# Mutational analysis of a nanobody designed against an IS110 family transposase

The target is an IS110 family transposase from the Terrabacteria group.

Target sequence: MTKSCNHSDLANAALFRVVIVRMRWHEPTKTYVARRTVQRLSKREIIRCLKRYVAREIYHLICKPHPTPEVPDVSHA

Starting nanobody, numbered sequentially along the chain: QLQLVESGGGLVQAGGSMRLSCAASRNIANLFMGWHRQAPGKQRELVAKIDYDSTIYADSVKGRFTISRDNTKNTVYLQMNSLKVEDTAVYYCAAADAYTGEDYWGQGTQVTVSS

In silico complex, binder last:
């Protein structure tokens, strides 16, 4: 995961694709987006948060397999 | 690479029942899956979808259609009861990978409901 700028760009594009698919298909992800919008985050900021969460989720899948997608905690709202 | 093959379509009388199947060429555990339909002259619309714990139905089919999955057979089903002429369409199986973001579509199966 500590790859060059070009590798980081490819990983970022892959994470974006996953986020877009989840925003279209995954009801808990849609709920998260709606909640963060009420909390006044922009769409870009929400997508950035989701990308970080997906990246963390994939990392833990390698170490601790978890077959079901989850959404970030919004406890500070 | 994922291939989706629909089956079970055909001609049925109004008020009848029909079960569609969508066989996947690989394990479906990481997939969002669903059924869409396209009637002549209309846009493709969602009929039903299933993620890991949730099912969602179009309002026009609630109470009549049931989506289910069998991970051991890599298959998703659409049970269609109390069929109406308005349900006549090509039905497409669709899937999306929750971890790669890739989308997949089947070739479609025709359902024709006669009065």
């Amino acid at each position: 995961m500590t790859k060059s700028c070009n590798h980081s760009d490819l990983a970022n594009a892959a994470l974006f694709r996953v986020v877009i698919v989840r925003m279209r298909w995954h009801e808990p992800t849609k709920t998260y987006v709606a909640r963060r919008t009420v909390q006044r985050l922009s769409k870009r900021e929400i997508i950035r948060c989701l990308k970080r969460y997906v990246a963390r989720e994939i990392y833990h899948l390698i170490c601790k397999p978890h077959p079901t997608p989850e959404v970030p905690d919004v406890s500070h709202a | 690479q994922l291939q989706l093959v629909e089956s079970g379509g055909g001609l049925v009388q109004a008020g009848g029942s029909m079960r569609l199947s969508c066989a996947a060429s690989r394990n479906i555990a990481n997939l969002f899956m669903g059924w869409h339909r396209q009637a002549p002259g209309k846009q493709r619309e969602l009929v039903a979808k299933i993620d890991y714990d949730s099912t969602i139905y179009a309002d026009s089919v609630k109470g009549r259609f049931t989506i289910s999955r069998d991970n051991t057979k890599n298959t998703v089903y659409l049970q269609m009861n109390s069929l109406k002429v308005e349900d006549t369409a090509v039905y497409y199986c669709a899937a999306a990978d929750a971890y790669t973001g890739e989308d997949y579509w089947g070739q479609g199966t025709q359902v024709t409901v006669s009065s």

All structures and binding effects described here are model predictions, and experiments might show otherwise.

Step 1. Once Phe32 to Leu is introduced in CDR1, the nanobody is predicted to become a weaker binder. Phe32 lies against Val21, Arg22, Trp25 and His26 of the target, whereas the leucine variant cannot be placed reliably. Leucine is still hydrophobic, so the loss may reflect a need for the broad, flat face of a ring. The starting design remains the reference against which variants are compared.

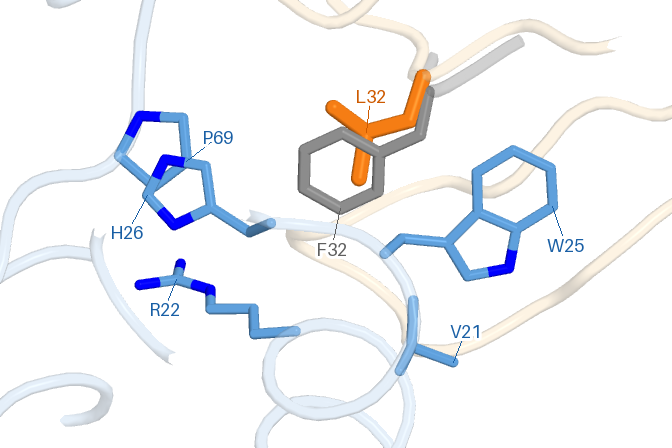
Phe32 to Leu, with the old side chain in gray, the new one in orange and target residues, including Val21, Arg22, Trp25 and His26, in blue. Each close-up shows one of several predicted models, with close polar atoms joined by dashes; some don't hold up in repeat predictions, and the text doesn't count them.

Step 2. Computed binding for Phe32 to Tyr is essentially unaltered. Tyrosine meets the same four target residues, which suggests that the ring matters and the hydroxyl adds little. Elsewhere, binder Asp51, Tyr52 and Tyr99 lose contacts with target His26, Thr68 and Pro67, respectively, at no evident net cost. The reference keeps phenylalanine.

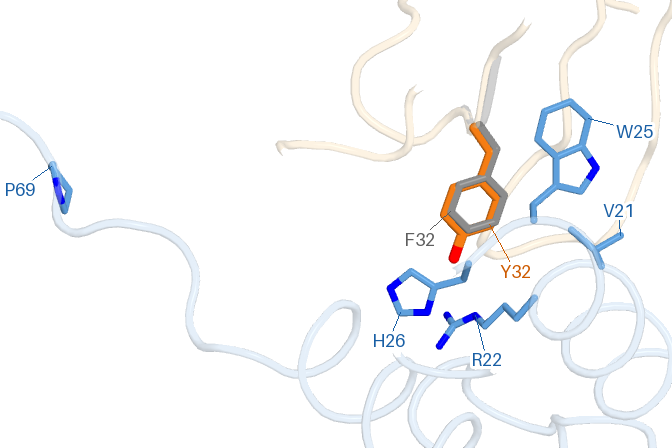
Phe32 to Tyr beside target Val21, Arg22, Trp25 and His26.

Step 3. Introduced together into CDR3, Asp97 to Asn and Asp103 to Glu improve the predicted affinity. Residue 97 only grazes target Val21 in either form. Glu103 preserves the salt bridge that aspartate makes with target Arg24, and it also rests on target Val21 and hydrogen-bonds to Trp25, while binder Tyr52 loses contact with target Thr68. The longer reach of glutamate is a plausible explanation, although neither mutation is tested alone. This variant becomes the reference.

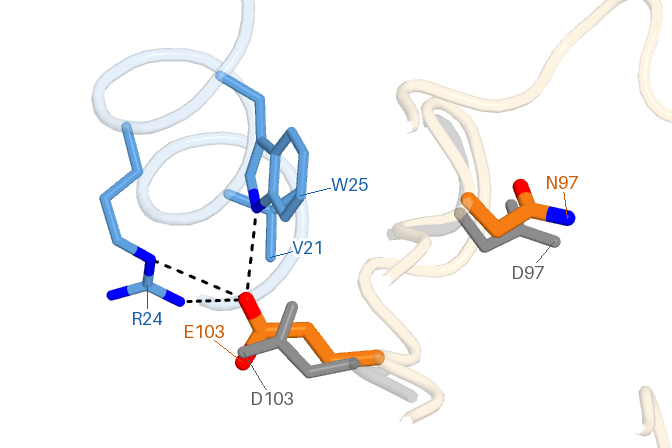
Asp103 to Glu and Asp97 to Asn, with target Val21, Arg24 and Trp25.

Step 4. Tyr99 to Asp, in CDR3, seems to diminish the modelled affinity. Tyrosine lies against target Glu57, Leu61 and Pro69 and hydrogen-bonds to the backbone of Pro67 and Thr68. Aspartate trades these contacts for a salt bridge with target Arg22, which no longer touches binder Phe32, and brings a negative charge close to Glu57. Lost packing and repulsion probably outweigh the new ion pair, and Tyr99 is retained.

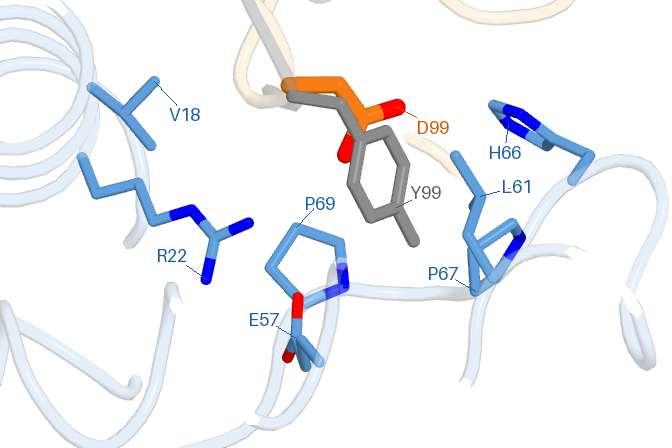
Tyr99 to Asp among target Arg22, Glu57, Leu61, Pro67 and Pro69.

Step 5. According to the model, Tyr99 to Ile with Gly101 to Tyr, both in CDR3, greatly weakens the interface. In the reference, Tyr99 covers the target patch around Leu61, and Gly101 skims target Arg17, Val18 and Val21. The variant has no dependable bound structure. It removes one ring and adds another where there was no side chain, and this step cannot separate the two effects. Neither mutation is kept.

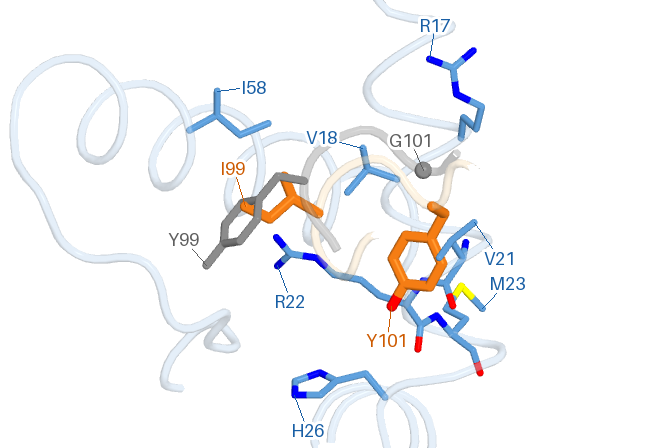
Tyr99 to Ile and Gly101 to Tyr, overlaid on the reference pose near target Arg17, Val18, Val21 and Arg22.

Step 6. Consider Ala94 to Lys and Ala98 to Tyr in CDR3: relative to the reference, predicted affinity is sharply lowered. Ala94 sits against target Trp25, and the backbone of Ala98 hydrogen-bonds to target Arg22. How the variant would dock is uncertain, but a long charged chain and a bulky ring may be hard to accommodate in place of two methyl groups. Both alanines stay.

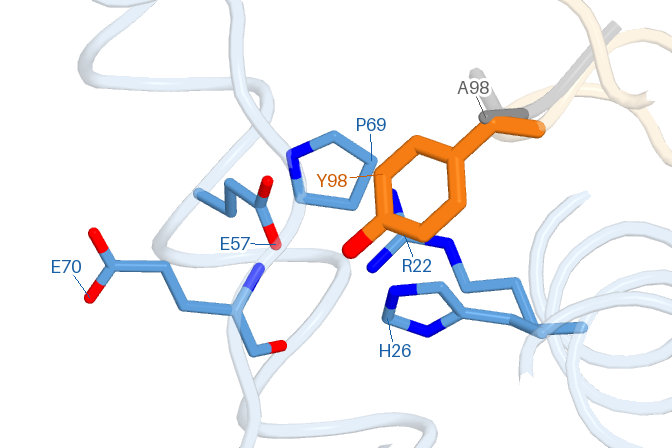
Ala98 to Tyr, overlaid on the reference pose near target Arg22, His26 and Glu57.

Step 7. Once Ile56 to Phe is introduced in CDR2, the nanobody is predicted to bind neither more tightly nor more weakly. Both side chains lean on target Glu27. The larger ring finds no additional partner, which may explain the lack of benefit, and the reference keeps isoleucine.

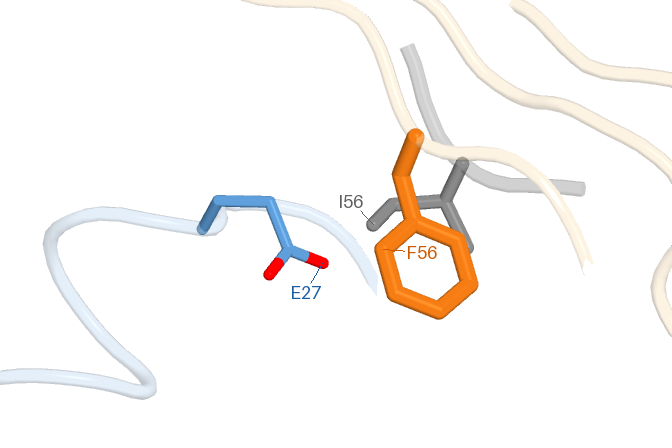
Ile56 to Phe next to target Glu27.

Step 8. For Phe32 to Val, the computed result is weaker binding. Of the four target residues that phenylalanine touches, valine reaches only Trp25. Binder Tyr99 also loses its contact with target Leu61, as does binder Glu103 with target Val21. Together with the leucine and tyrosine variants, this suggests that an aromatic ring spans the patch better than a smaller aliphatic group. Phe32 is retained.

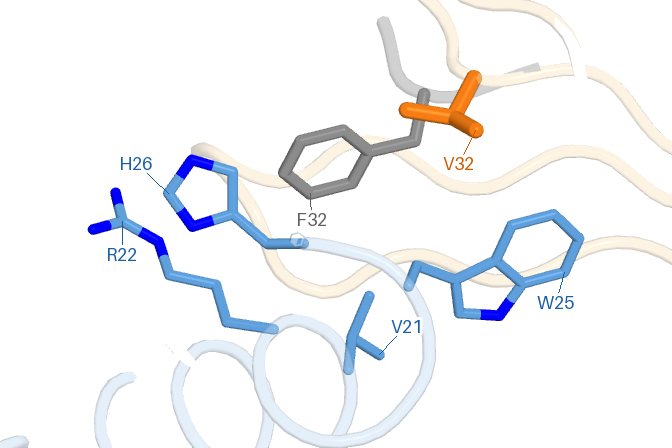
Phe32 to Val with target Val21, Arg22, Trp25 and His26.

Step 9. Introduced together, Met33 to Gly in CDR1, Tyr52 to Trp in CDR2 and Ala96 to Lys in CDR3 severely compromise the predicted affinity. In the reference, target Trp25 is touched lightly by Met33 and more fully by Ala96, while Tyr52 rests on target Pro69. No reliable complex emerges for the variant. Lysine could crowd Trp25, glycine could loosen CDR1, or tryptophan could fit poorly, but the cause is unresolved. All three are discarded.

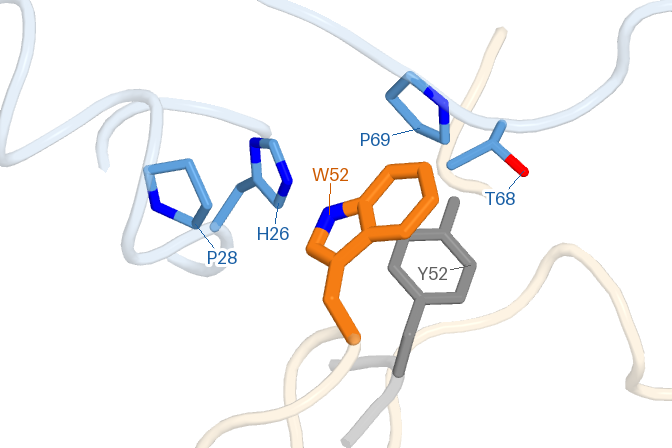
Tyr52 to Trp, overlaid on the reference pose near target His26, Pro28, Thr68 and Pro69.

Step 10. Ala95 to Gln, in CDR3, seems to leave the modelled affinity intact. Either residue makes only marginal contact with target Trp25, so this side chain probably contributes little directly. The backbone hydrogen bond from binder Thr100 to target Arg17 disappears, as does the contact of binder Glu103 with target Val21, without a clear penalty. The mutation is not carried forward.

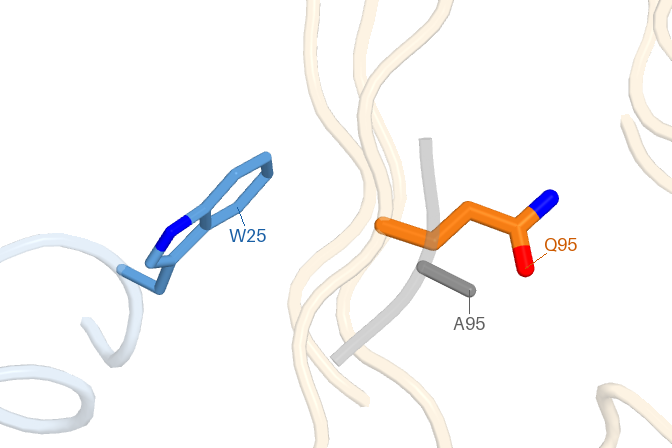
Ala95 to Gln near target Trp25.

Step 11. The model indicates that Gly101 to Tyr alone greatly weakens the interface. Glycine passes lightly over Arg17, Val18 and Val21 on a target helix, and with tyrosine there the binding orientation becomes uncertain. CDR3 probably runs too close to the helix to admit a ring, or needs a backbone shape that glycine adopts most easily. This mutation could by itself account for the loss in step 5, though that does not show Ile99 to be harmless. Gly101 stays.

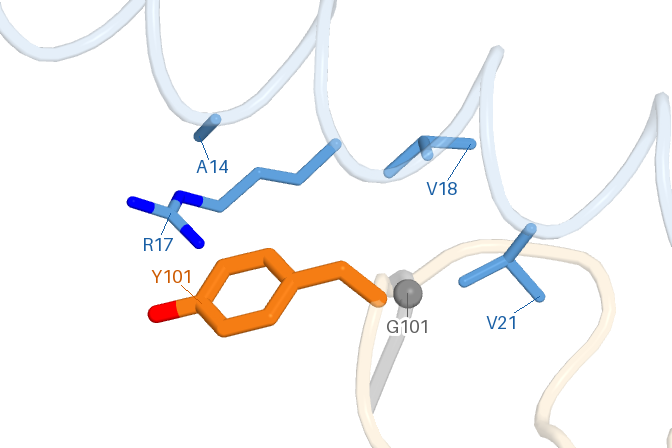
Gly101 to Tyr beside target Ala14, Arg17, Val18 and Val21.

Step 12. Consider Met33 to Thr, Asp51 to Ile and Ala95 to Val, one in each CDR: relative to the reference, predicted affinity is raised. Asp51 hydrogen-bonds to the backbone of target Glu27, whereas Ile51 settles against target Trp25, which residues 33 and 95 still only brush. Binder Lys49 is no longer near the like charge of target Lys30, although binder Phe32 and Glu103 lose contact with target Arg22 and Val21, respectively. Added nonpolar cover for Trp25 may explain the gain, but no single mutation can be credited. All three enter the reference.

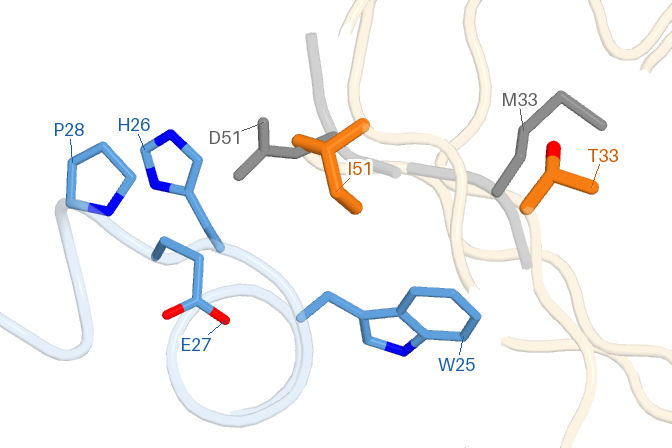
Asp51 to Ile and Met33 to Thr, with target Trp25, His26, Glu27 and Pro28.

Step 13. Once Phe32 to Ile, Thr33 to Ile and Gly101 to Asn are introduced, the nanobody is predicted to become a far weaker binder. In the reference, Phe32 contacts target Val21, Trp25 and His26, while Thr33 and Gly101 touch the target only lightly. The new contacts cannot be assigned, but losing the ring at 32 and adding a side chain at 101 both resemble earlier unfavorable changes. The reference stands.

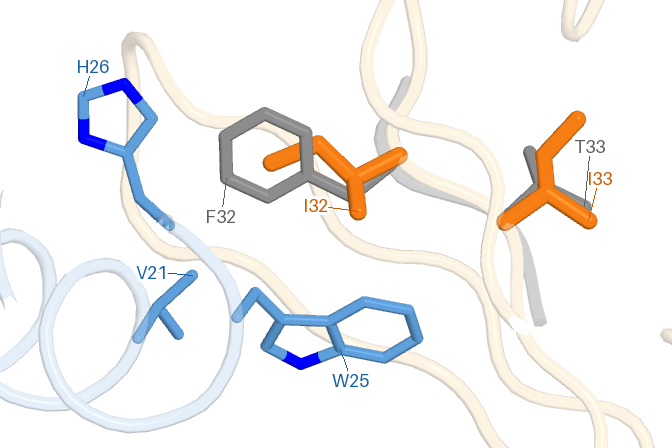
Phe32 to Ile and Thr33 to Ile, overlaid on the reference pose near target Val21, Trp25 and His26.

Step 14. Computed binding for Phe32 to Ile, Lys49 to Phe and Tyr99 to Phe is much weaker. Lys49, in CDR2, lies along target Trp25, hydrogen-bonds to its backbone and forms a salt bridge with target Glu27. Phenylalanine can supply neither polar interaction. The variant also gives up the ring at 32, while keeping one at 99, where tyrosine meets target Leu61. Without a trustworthy structure or separate tests, the loss cannot be apportioned, and the set is dropped.

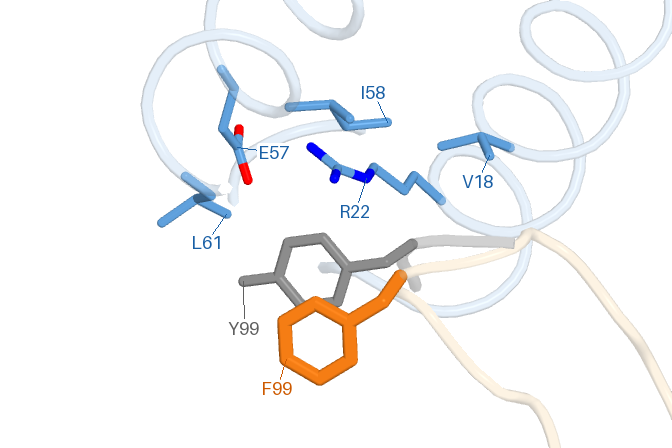
Tyr99 to Phe, overlaid on the reference pose near target Arg22, Glu57, Ile58 and Leu61.

Step 15. Introduced together, Lys49 to Glu, Ile51 to Tyr and Gly101 to Phe give a heavily compromised predicted affinity. In the reference, Lys49 and Ile51 both contact target Trp25, and Gly101 skirts the helix around target Val18. The variant's placement is unresolved. Glutamate would turn the attraction to target Glu27 into repulsion, and Phe101 may meet the same difficulty as Tyr101. The combination is not kept.

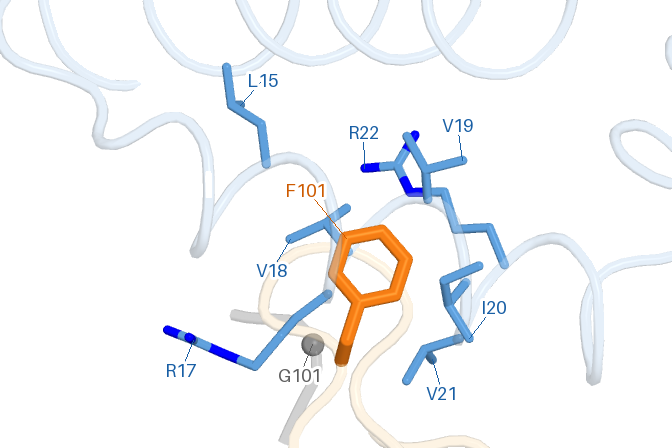
Gly101 to Phe, overlaid on the reference pose near target Arg17, Val18 and Val21.

Step 16. Gly34 to Ser in CDR1, with Tyr99 to Asn and Thr100 to Ser in CDR3, seems to diminish the modelled affinity greatly. In the reference, Tyr99 rests on target Leu61, while Gly34 just reaches target Trp25 and Thr100 grazes target Ala14, Arg17 and Val18. The variant yields no convincing bound arrangement. A small polar residue at 99 recalls step 4, though either serine could also contribute. The reference is unchanged.

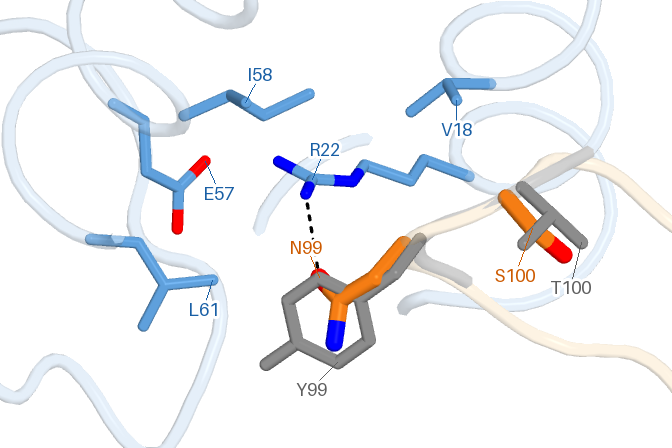
Tyr99 to Asn and Thr100 to Ser, with target Val18, Arg22, Glu57 and Leu61.

Step 17. According to the model, Ile51 to Tyr alone strengthens the interface. This CDR2 position exchanges its contact with target Trp25 for one with His26, whose imidazole may suit an aromatic neighbor. Binder Tyr99 also gains packing against target Glu57, although binder Lys49 is again close to target Lys30. The loss in step 15 therefore probably arises from one or both of the accompanying mutations. Tyr51 joins the reference.

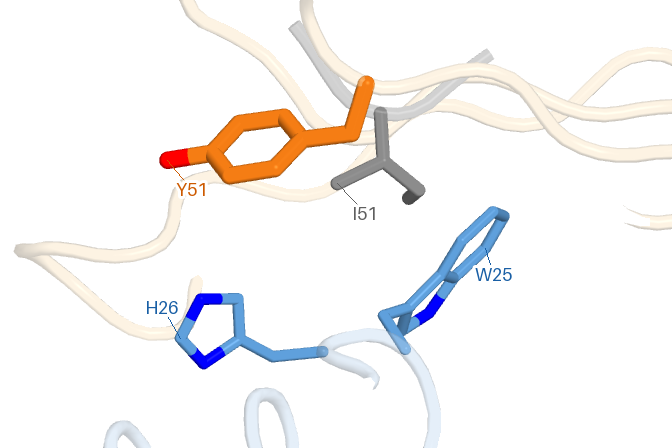
Ile51 to Tyr beside target Trp25 and His26.

Step 18. Consider Gly34 to Pro with Lys49 to Phe: relative to the reference, predicted affinity is greatly lowered. Gly34 lies at the edge of target Trp25, and Lys49 engages both that residue and Glu27. The variant cannot be positioned with confidence. Removing the lysine ends any repulsion from target Lys30 but sacrifices a salt bridge and a hydrogen bond, and proline may distort the binder's backbone. Neither mutation is adopted.

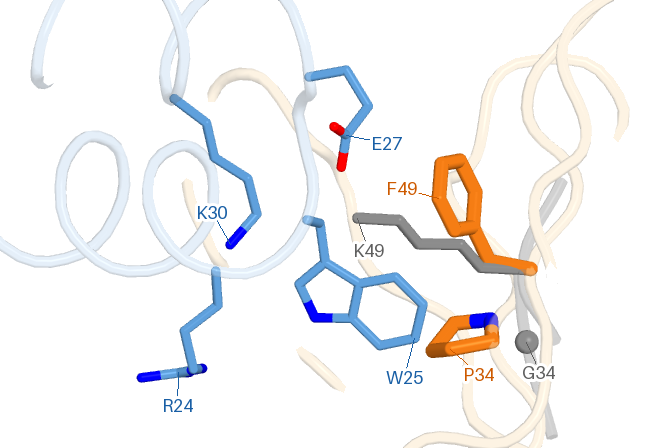
Lys49 to Phe and Gly34 to Pro, overlaid on the reference pose near target Arg24, Trp25, Glu27 and Lys30.

The highest-ranked design is that of step 17, which has a confidently modelled interface and is predicted to bind far better than the starting nanobody. It carries Met33 to Thr, Asp51 to Tyr, Ala95 to Val, Asp97 to Asn and Asp103 to Glu.

Final sequence: QLQLVESGGGLVQAGGSMRLSCAASRNIANLFTGWHRQAPGKQRELVAKIYYDSTIYADSVKGRFTISRDNTKNTVYLQMNSLKVEDTAVYYCAVANAYTGEEYWGQGTQVTVSS

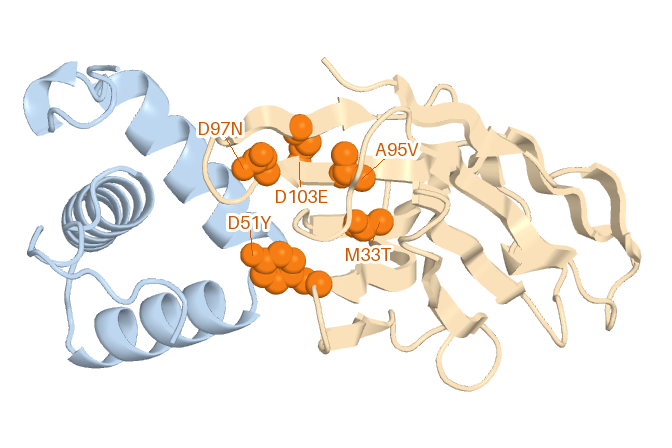
The whole final complex, with the target in pale blue, the binder in pale orange and the side chains that differ from the start as orange spheres.

The predictions favor a binder that surrounds target Trp25, here with Phe32, Lys49, Ala94, Ala96, Glu103 and the framework residue His36. They also favor aromatic side chains at three binder positions: phenylalanine or tyrosine at 32, across target Val21, Arg22, Trp25 and His26; tyrosine at 51, against target His26; and tyrosine at 99, against target Glu57 and Leu61.

Around this packing, the preferred design pairs opposite charges, binder Lys49 with target Glu27 and binder Glu103 with target Arg24, although neither position is varied alone. Backbone hydrogen bonds from binder Ala98 and Thr100 to target Arg22 and Arg17, respectively, further attach CDR3. Binder positions 56 and 95 appear more permissive.

The predictions most clearly disfavor a smaller aliphatic residue at binder position 32, aspartate at 99 and a bulky replacement for Gly101. On the less direct evidence of combined mutations, they also argue against replacing Lys49 or enlarging Gly34, Ala94, Ala96 and Ala98, where small residues probably allow the nanobody to lie close to the target.